Q: The target is a bacterial DUF4242 domain-containing protein.

Target sequence: MPQFVIEREMPGAGKLGPEELKGASQGSCNVLRELGPEIQWVHSYVTDDKIYCVYRAPSEELIRKHAVTAGFPANSIAQVRATIDPTTAE

Starting minibinder sequence: SSSSRLEAIYEEAMRTMELFLRHNRDAIEEVGIDVEEVRRLFREALEAAAREVEGEDEDEAEDKFFEAQNRLVEAVMMLIFLRRLRRRRS

Modelled complex:
């Protein structure tokens, strides 16, 4: 299954508290239930003013559909070509 | 066959905008935004995008529709956010 990294510009994202993050996550999950099992949210990294999301999906088109349906920014959508970590050096 | 594929891309974009409205209807109405006016603006923007992509290939058409959709849903979500802030302060 192809994997994607989505960059979302969300000013002040790093100041969101647990309840606000829970609400945003529930919104995403509601849309994922609508779109079906082929799109899968892996996790997201929340920084000061951006959220980087990792998804698995058969194509970028489904990533776009999730973004528009949920109303989340999708300023960059990049397909993962390789994953590396310290063990890659071994 | 390219004309019928462009129509299918347009219709899919419209269906996705309707999903956005369904998932966010309560939030839109809570802050006093007219859902029917938002729907009208979505239709107008997608019809304009369809005119811009006349003669372009399918990938460029899909990109133009996504750019229009993304811009519109971001604007609506920002408006909801700003109106909620005003309510908290009053």
């Amino acid at each position: 299954m192809p994997q994607f990294v989505i960059e979302r510009e969300m000013p002040g994202a790093g100041k969101l508290g647990p309840e606000e993050l829970k609400g945003a996550s529930q919104g995403s999950c509601n849309v994922l239930r609508e779109l079906g099992p082929e799109i899968q949210w892996v996790h997201s990294y929340v920084t000061d003013d951006k959220i980087y999301c990792v998804y698995r999906a058969p194509s970028e088109e489904l990533i776009r559909k999730h973004a528009v349906t949920a109303g989340f920014p999708a300023n960059s959508i990049a397909q993962v070509r390789a994953t590396i970590d310290p063990t890659t050096a071994e | 066959s390219s004309s019928s594929r462009l129509e299918a891309i347009y219709e899919e974009a419209m269906r996705t905008m309707e999903l956005f409205l369904r998932h966010n209807r309560d939030a839109i109405e809570e802050v006093g935004i007219d859902v029917e006016e938002v729907r009208r603006l979505f239709r107008e923007a997608l019809e304009a995008a369809a005119r811009e992509v006349e003669g372009e290939d399918e990938d460029e058409a899909e990109d133009k529709f996504f750019e229009a959709q993304n811009r519109l849903v971001e604007a609506v979500m920002m408006l909801i956010f700003l109106r909620r802030l005003r309510r908290r302060r009053s």

All structures and outcomes here are computed predictions rather than measurements, and real binding may differ.

What happens with L19H, F20Q and F66Q together?

A: On the binder's helix 1, L19 rests against target T69, and F20 against T69 and G71; on helix 3, F66 lies over target R64 and V68. Predicted affinity falls sharply, and the variant has no reliable placement on the target. Losing so much nonpolar contact is a plausible cause, though no single edit can be blamed. The starting design remains the current lead.

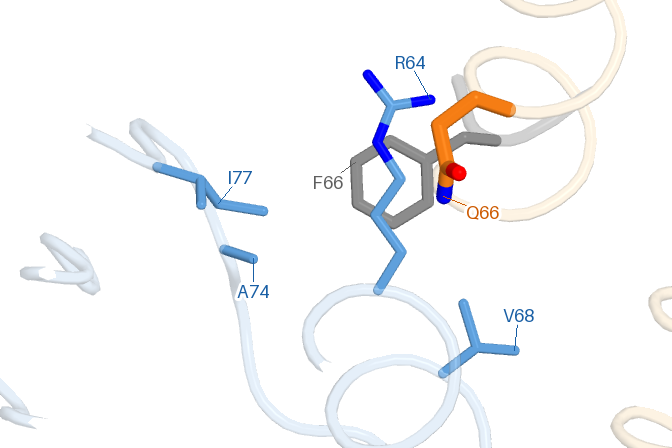
F66Q near target R64, V68, A74 and I77, with the variant overlaid on the earlier pose, the old side chain gray, the new one orange and target residues blue. Throughout, dashed lines are the polar contacts of just the one model drawn; only those that persist from model to model count as bonds in the text.

Q: What about R15E?

A: Binder R15, on helix 1, has no lasting contact with the target. Predicted binding is essentially unchanged. The glutamate finds no partner either, which probably explains why the charge reversal is tolerated. Binder F66 adds a contact with target I77, but the edit is not kept.

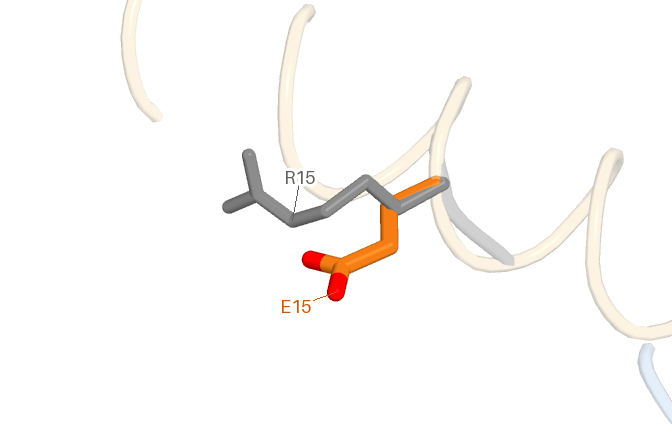
R15E, with no target residue near enough to show.

Q: How does the combination of F20L, R22E and Q69E fare?

A: Binder F20 touches target T69 and G71, R22 on helix 1 forms a salt bridge with target E34, and Q69 on helix 3 meets target V68. The calculation strongly disfavors this variant, so it is dropped. Its bound arrangement is uncertain. An acid facing target E34 could be repelled, but that effect cannot be separated from the other edits.

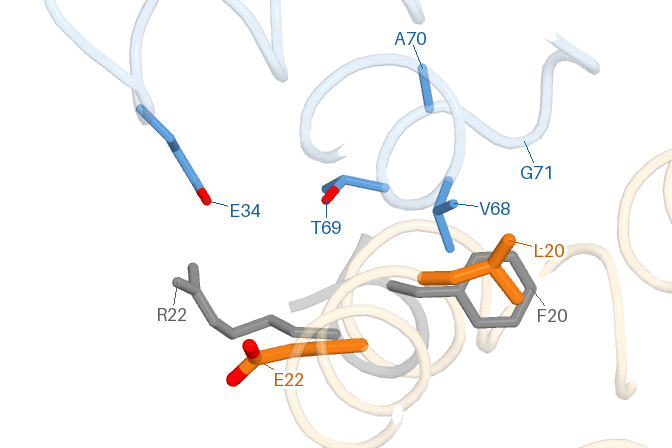
F20L and R22E with target E34, V68, T69, A70 and G71.

Q: And R88M?

A: Binder R88, near the end of helix 3, only grazes target E20. Predicted affinity stays about level. Methionine makes no persistent contact, suggesting that the arginine contributes little in this design. The current lead stands.

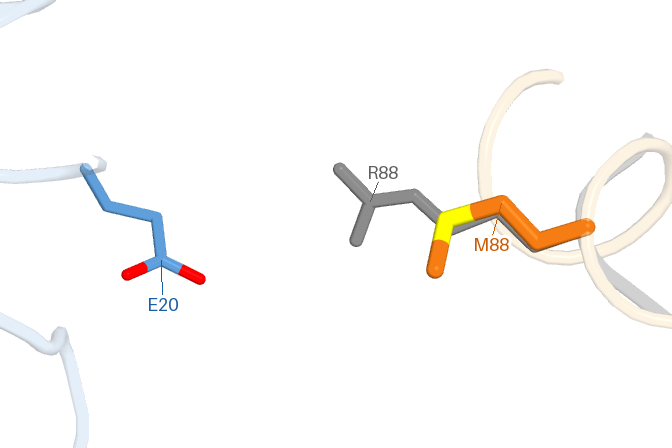
R88M beside target E20.

Q: What does F20T do?

A: It replaces the binder's aromatic ring over target T69 and G71 with a small, polar side chain. Predicted binding is about the same, and the edit is not adopted. Threonine touches target V68 and hydrogen-bonds to its backbone. Binder N24 and N70 gain hydrogen bonds to the backbone of target A70 and A74, respectively, and binder F66 reaches target I77, while binder M77 loses target G71. The gains may offset the missing ring.

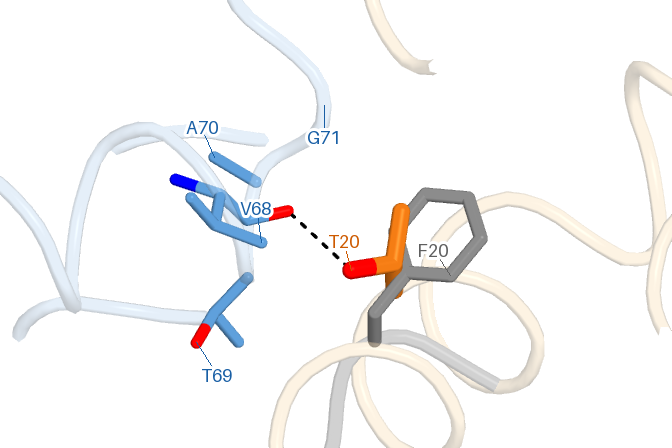
F20T with target V68, T69, A70 and G71.

Q: And F20I, at the same position?

A: The same ring over target T69 and G71 now gives way to isoleucine. Predicted binding is far weaker, with no dependable pose, so F20 stays. Isoleucine branches like threonine but lacks its hydroxyl, so it may lose the ring's flat fit without a compensating hydrogen bond. Being hydrophobic is apparently not enough here.

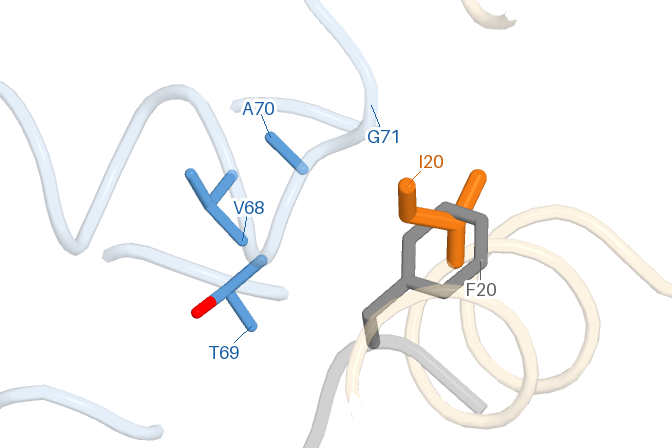
F20I with target V68, T69, A70 and G71.

Q: What comes of R86A?

A: Binder R86, late in helix 3, has no stable partner on the target. Predicted affinity rises, and this variant becomes the current lead. Alanine has no partner either, but binder F66 gains target I77, and binder N70 hydrogen-bonds to the backbone of target F72 and A74. Those contacts may help, though how the distant edit produces them is unclear.

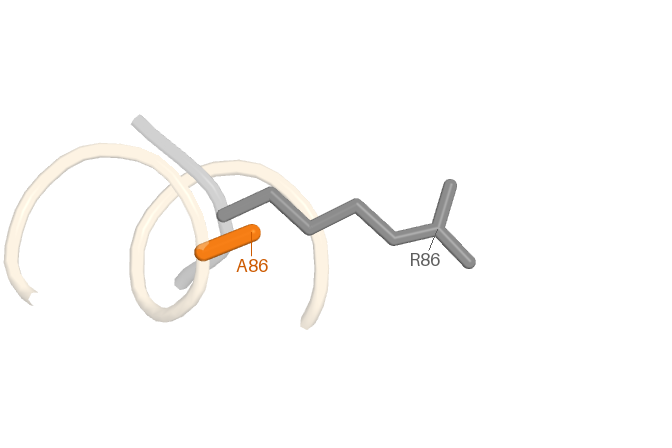
R86A, with no target residue close enough to draw.

Q: With A86 in place, what about N70D?

A: Binder N70, on helix 3, makes those backbone hydrogen bonds and leans on target P73. The edit is predicted to weaken binding and is discarded. Aspartate merely brushes target F72, P73 and A74. It is about the size of asparagine but lacks the amide's hydrogen-bond donor, which this stretch of backbone probably needs.

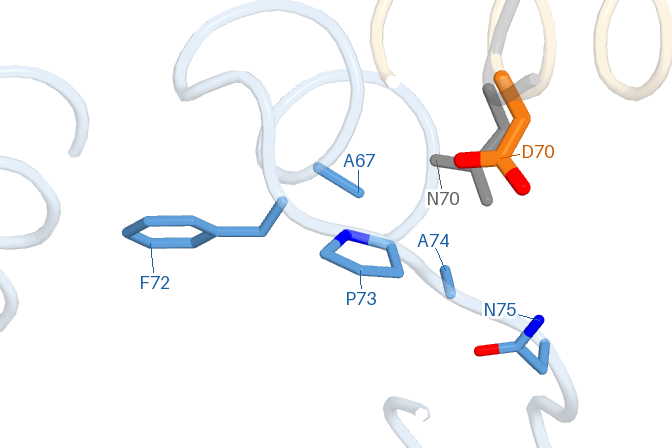
N70D among target A67, F72, P73, A74 and N75.

Q: How does R22A compare?

A: Binder R22 pairs its positive charge with target E34. Predicted affinity falls, so the arginine is retained. Alanine makes no sustained contact, and binder N70 also loses its bond to target F72. The missing salt bridge is the simplest explanation.

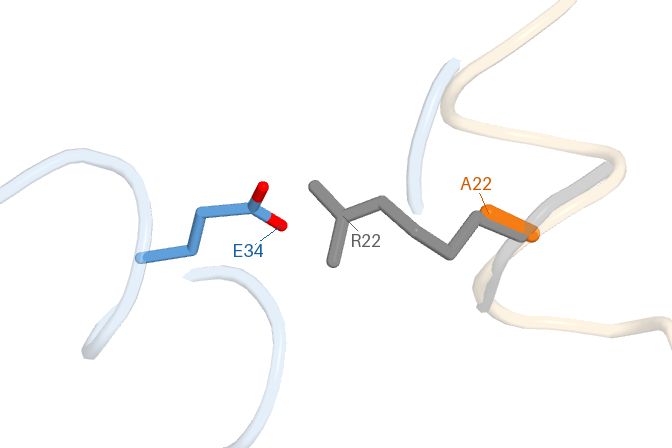
R22A opposite target E34.

Q: What is the effect of L19V?

A: Binder L19 sits against target T69. Predicted binding is much weaker, and leucine stays. Valine still touches T69, but binder H23 loses close packing with target E34 and T69, and binder N70 loses its bond to target F72, although binder M78 gains target P11. The shorter, beta-branched side chain may shift how the helix sits, disturbing its neighbors.

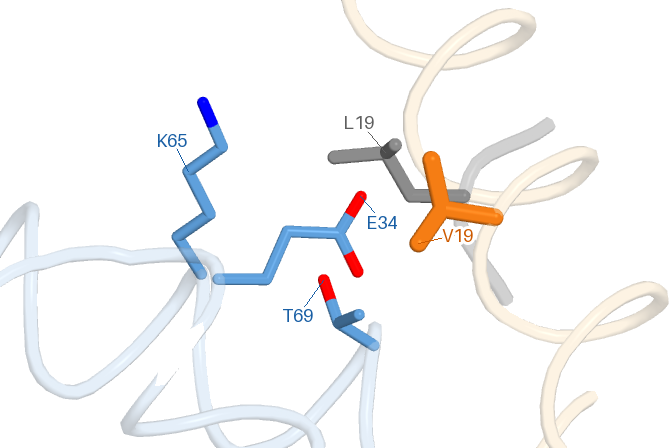
L19V with target E34, K65 and T69.

Q: What about F66Q on its own?

A: In the current lead, binder F66 covers target R64, V68, A74 and I77. The edit is heavily disfavored by the calculation and is left behind. Glutamine only skims R64. Binder D63 loses its salt bridge to target R64, and binder Q69 its contact with target V68. New contacts from binder L19 to target E34 and binder R88 to target E20 do not make up for this. The largely nonpolar patch under F66 seems to need a broad hydrophobic side chain.

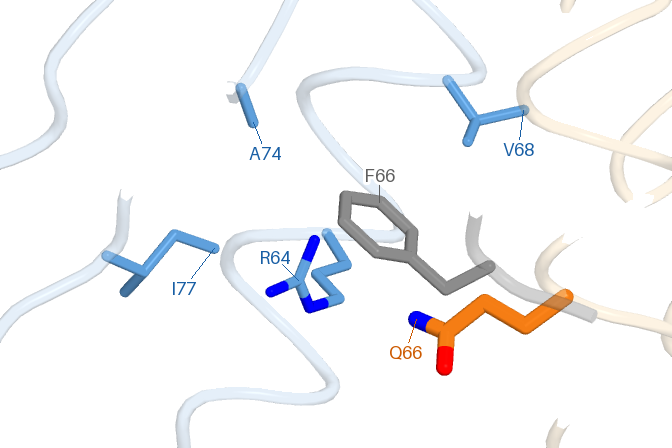
F66Q with target R64, V68, A74 and I77.

Q: And E12D?

A: Binder E12, on helix 1, forms a salt bridge with target K65. Predicted binding is weaker, so the current lead is unchanged. Aspartate loses that bridge and lies near the like-charged target E61, while binder N70 loses its bond to target F72. Since the charge is the same, reach probably matters.

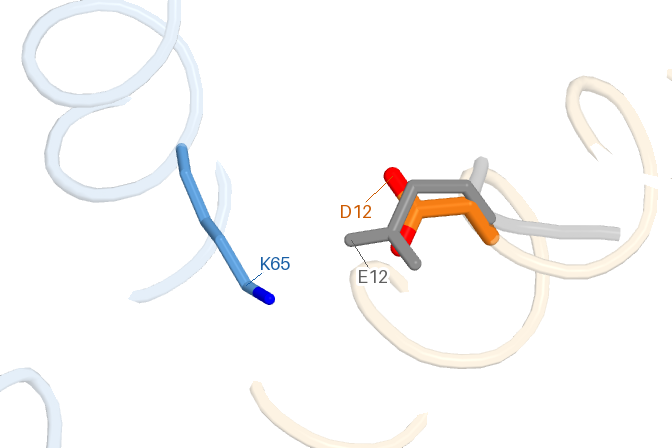
E12D beside target K65.

Q: What happens with N70Q?

A: Binder N70 bonds to the backbone of target F72 and A74 and touches P73. The edit is predicted to strengthen binding, and it joins R86A in the current lead. Glutamine preserves those interactions. Binder L19 gains target E34, while binder V73 and E74 lose target V68 and P73, respectively. A longer amide may reach the backbone more comfortably while keeping the donor that aspartate lacks, but the contacts alone do not explain the gain.

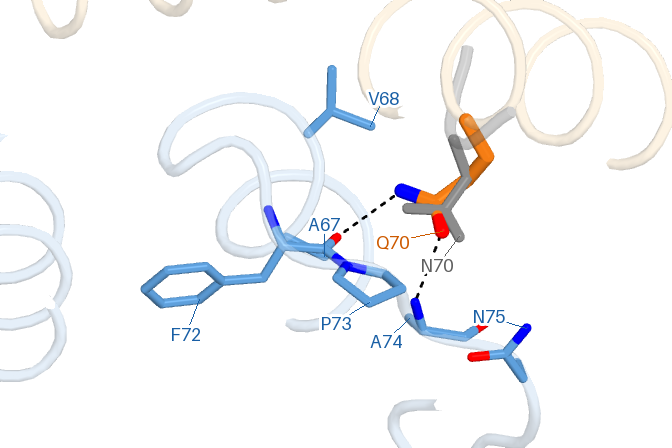
N70Q among target A67, V68, F72, P73, A74 and N75.

Q: How does T16G fare?

A: Binder T16, on helix 1, nestles against target K65 and V68. Predicted affinity falls, and threonine is kept. Glycine makes only glancing contact with target V68 and T69. Removing the side chain likely leaves a gap, and glycine may also loosen the helix.

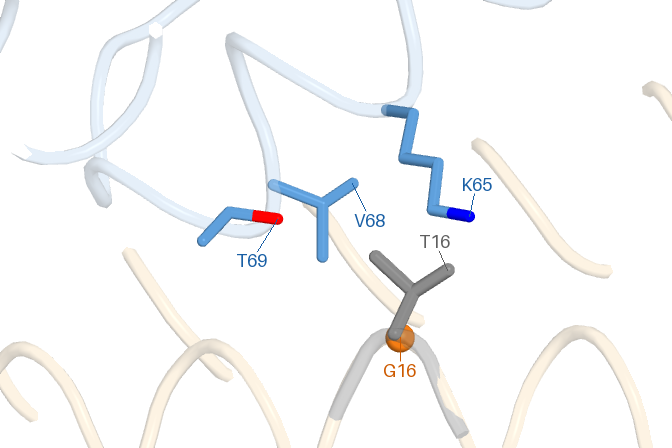
T16G with target K65, V68 and T69.

Q: What about A48R?

A: Binder A48 is on helix 2 and does not engage the target. The calculation shows no real preference, so alanine stays. Arginine forms no regular contact either, presumably because the position is away from the interface.

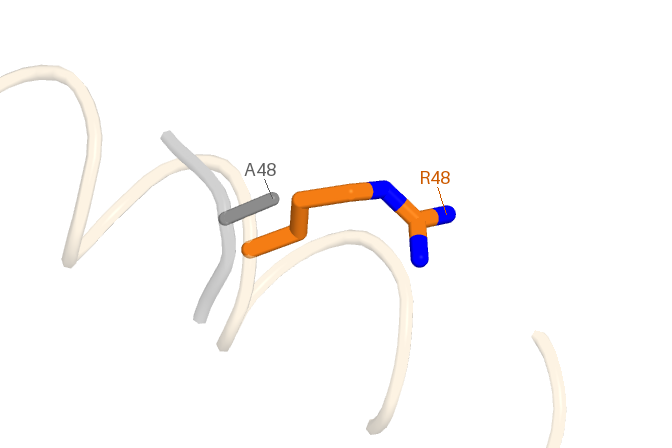
A48R, with no target residue within drawing range.

Q: What does R15E do in the current lead?

A: Binder R15 still lacks a consistent target contact. Predicted affinity again holds steady, and the edit is not carried forward. Glutamate now just reaches target K65, apparently too lightly to matter.

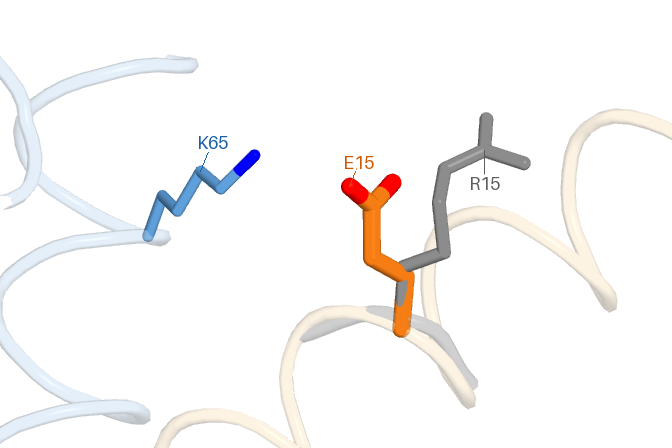
R15E near target K65.

Q: And F42I, E62K and M77F together?

A: Binder F42, on helix 2, has no settled target contact. On helix 3, E62 grazes target R64 and M77 rests on target G71. Predicted binding is stronger, and all three edits enter the current lead. I42 remains outside the interface, K62 forms a salt bridge with target E61, and F77 lies against target M10 and P73. Binder N24 bonds to the backbone of target A70, and binder Q70 and V73 add packing with target A74 and V68, respectively. Binder L19 loses target E34, and binder F20 loses target T69. Both the charge pairing and the aromatic contact could help, but no edit is tested alone.

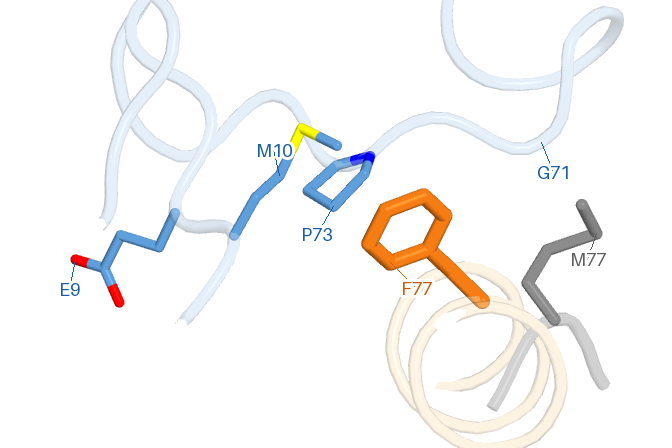
M77F with target E9, M10, G71 and P73.

Q: Which design is best overall?

A: The one combining F42I, E62K, N70Q, M77F and R86A. Its predicted binding is far stronger than the starting design's, and its interface is modelled with confidence.

Final sequence: SSSSRLEAIYEEAMRTMELFLRHNRDAIEEVGIDVEEVRRLIREALEAAAREVEGEDEDEAKDKFFEAQQRLVEAVFMLIFLRRLARRRS

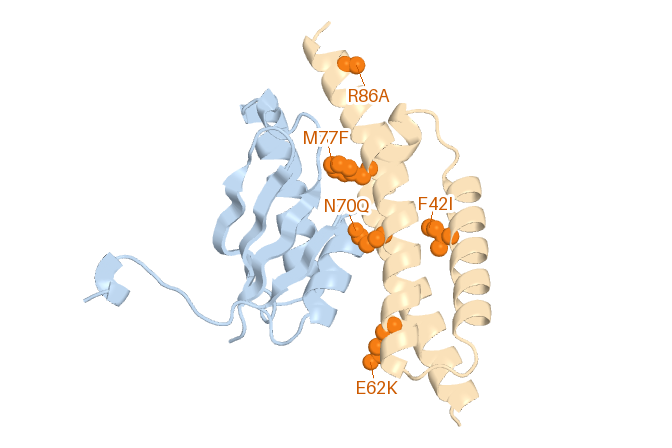
The whole final complex, with the target pale blue, the binder pale orange and side chains that differ from the start as orange spheres.

Q: What does this target want from a binder?

A: The predictions favor an interface carried by helices 1 and 3, with a nonpolar center over target V68 and T69 and complementary charges around it. On helix 1, they favor a long acid at 12 for target K65, threonine over glycine at 16, leucine at 19 for target T69, and arginine at 22, which joins binder H23 in engaging target E34. Position 20 accepts phenylalanine or threonine.

On helix 3, they favor phenylalanine at 66 and an amide at 70, preferably glutamine, for the backbone of target F72 and A74. Lysine at 62 facing target E61 and phenylalanine at 77 against target M10 and P73 are supported only as part of a combination. Alanine at 86 is favored for unclear reasons, while the edits at 15, 48 and 88 make little difference.

The largest predicted penalties from single edits come with valine at 19, isoleucine at 20 and glutamine at 66. The calculation also disfavors aspartate at 12 or 70, and trimming away the side chain at 16 or 22.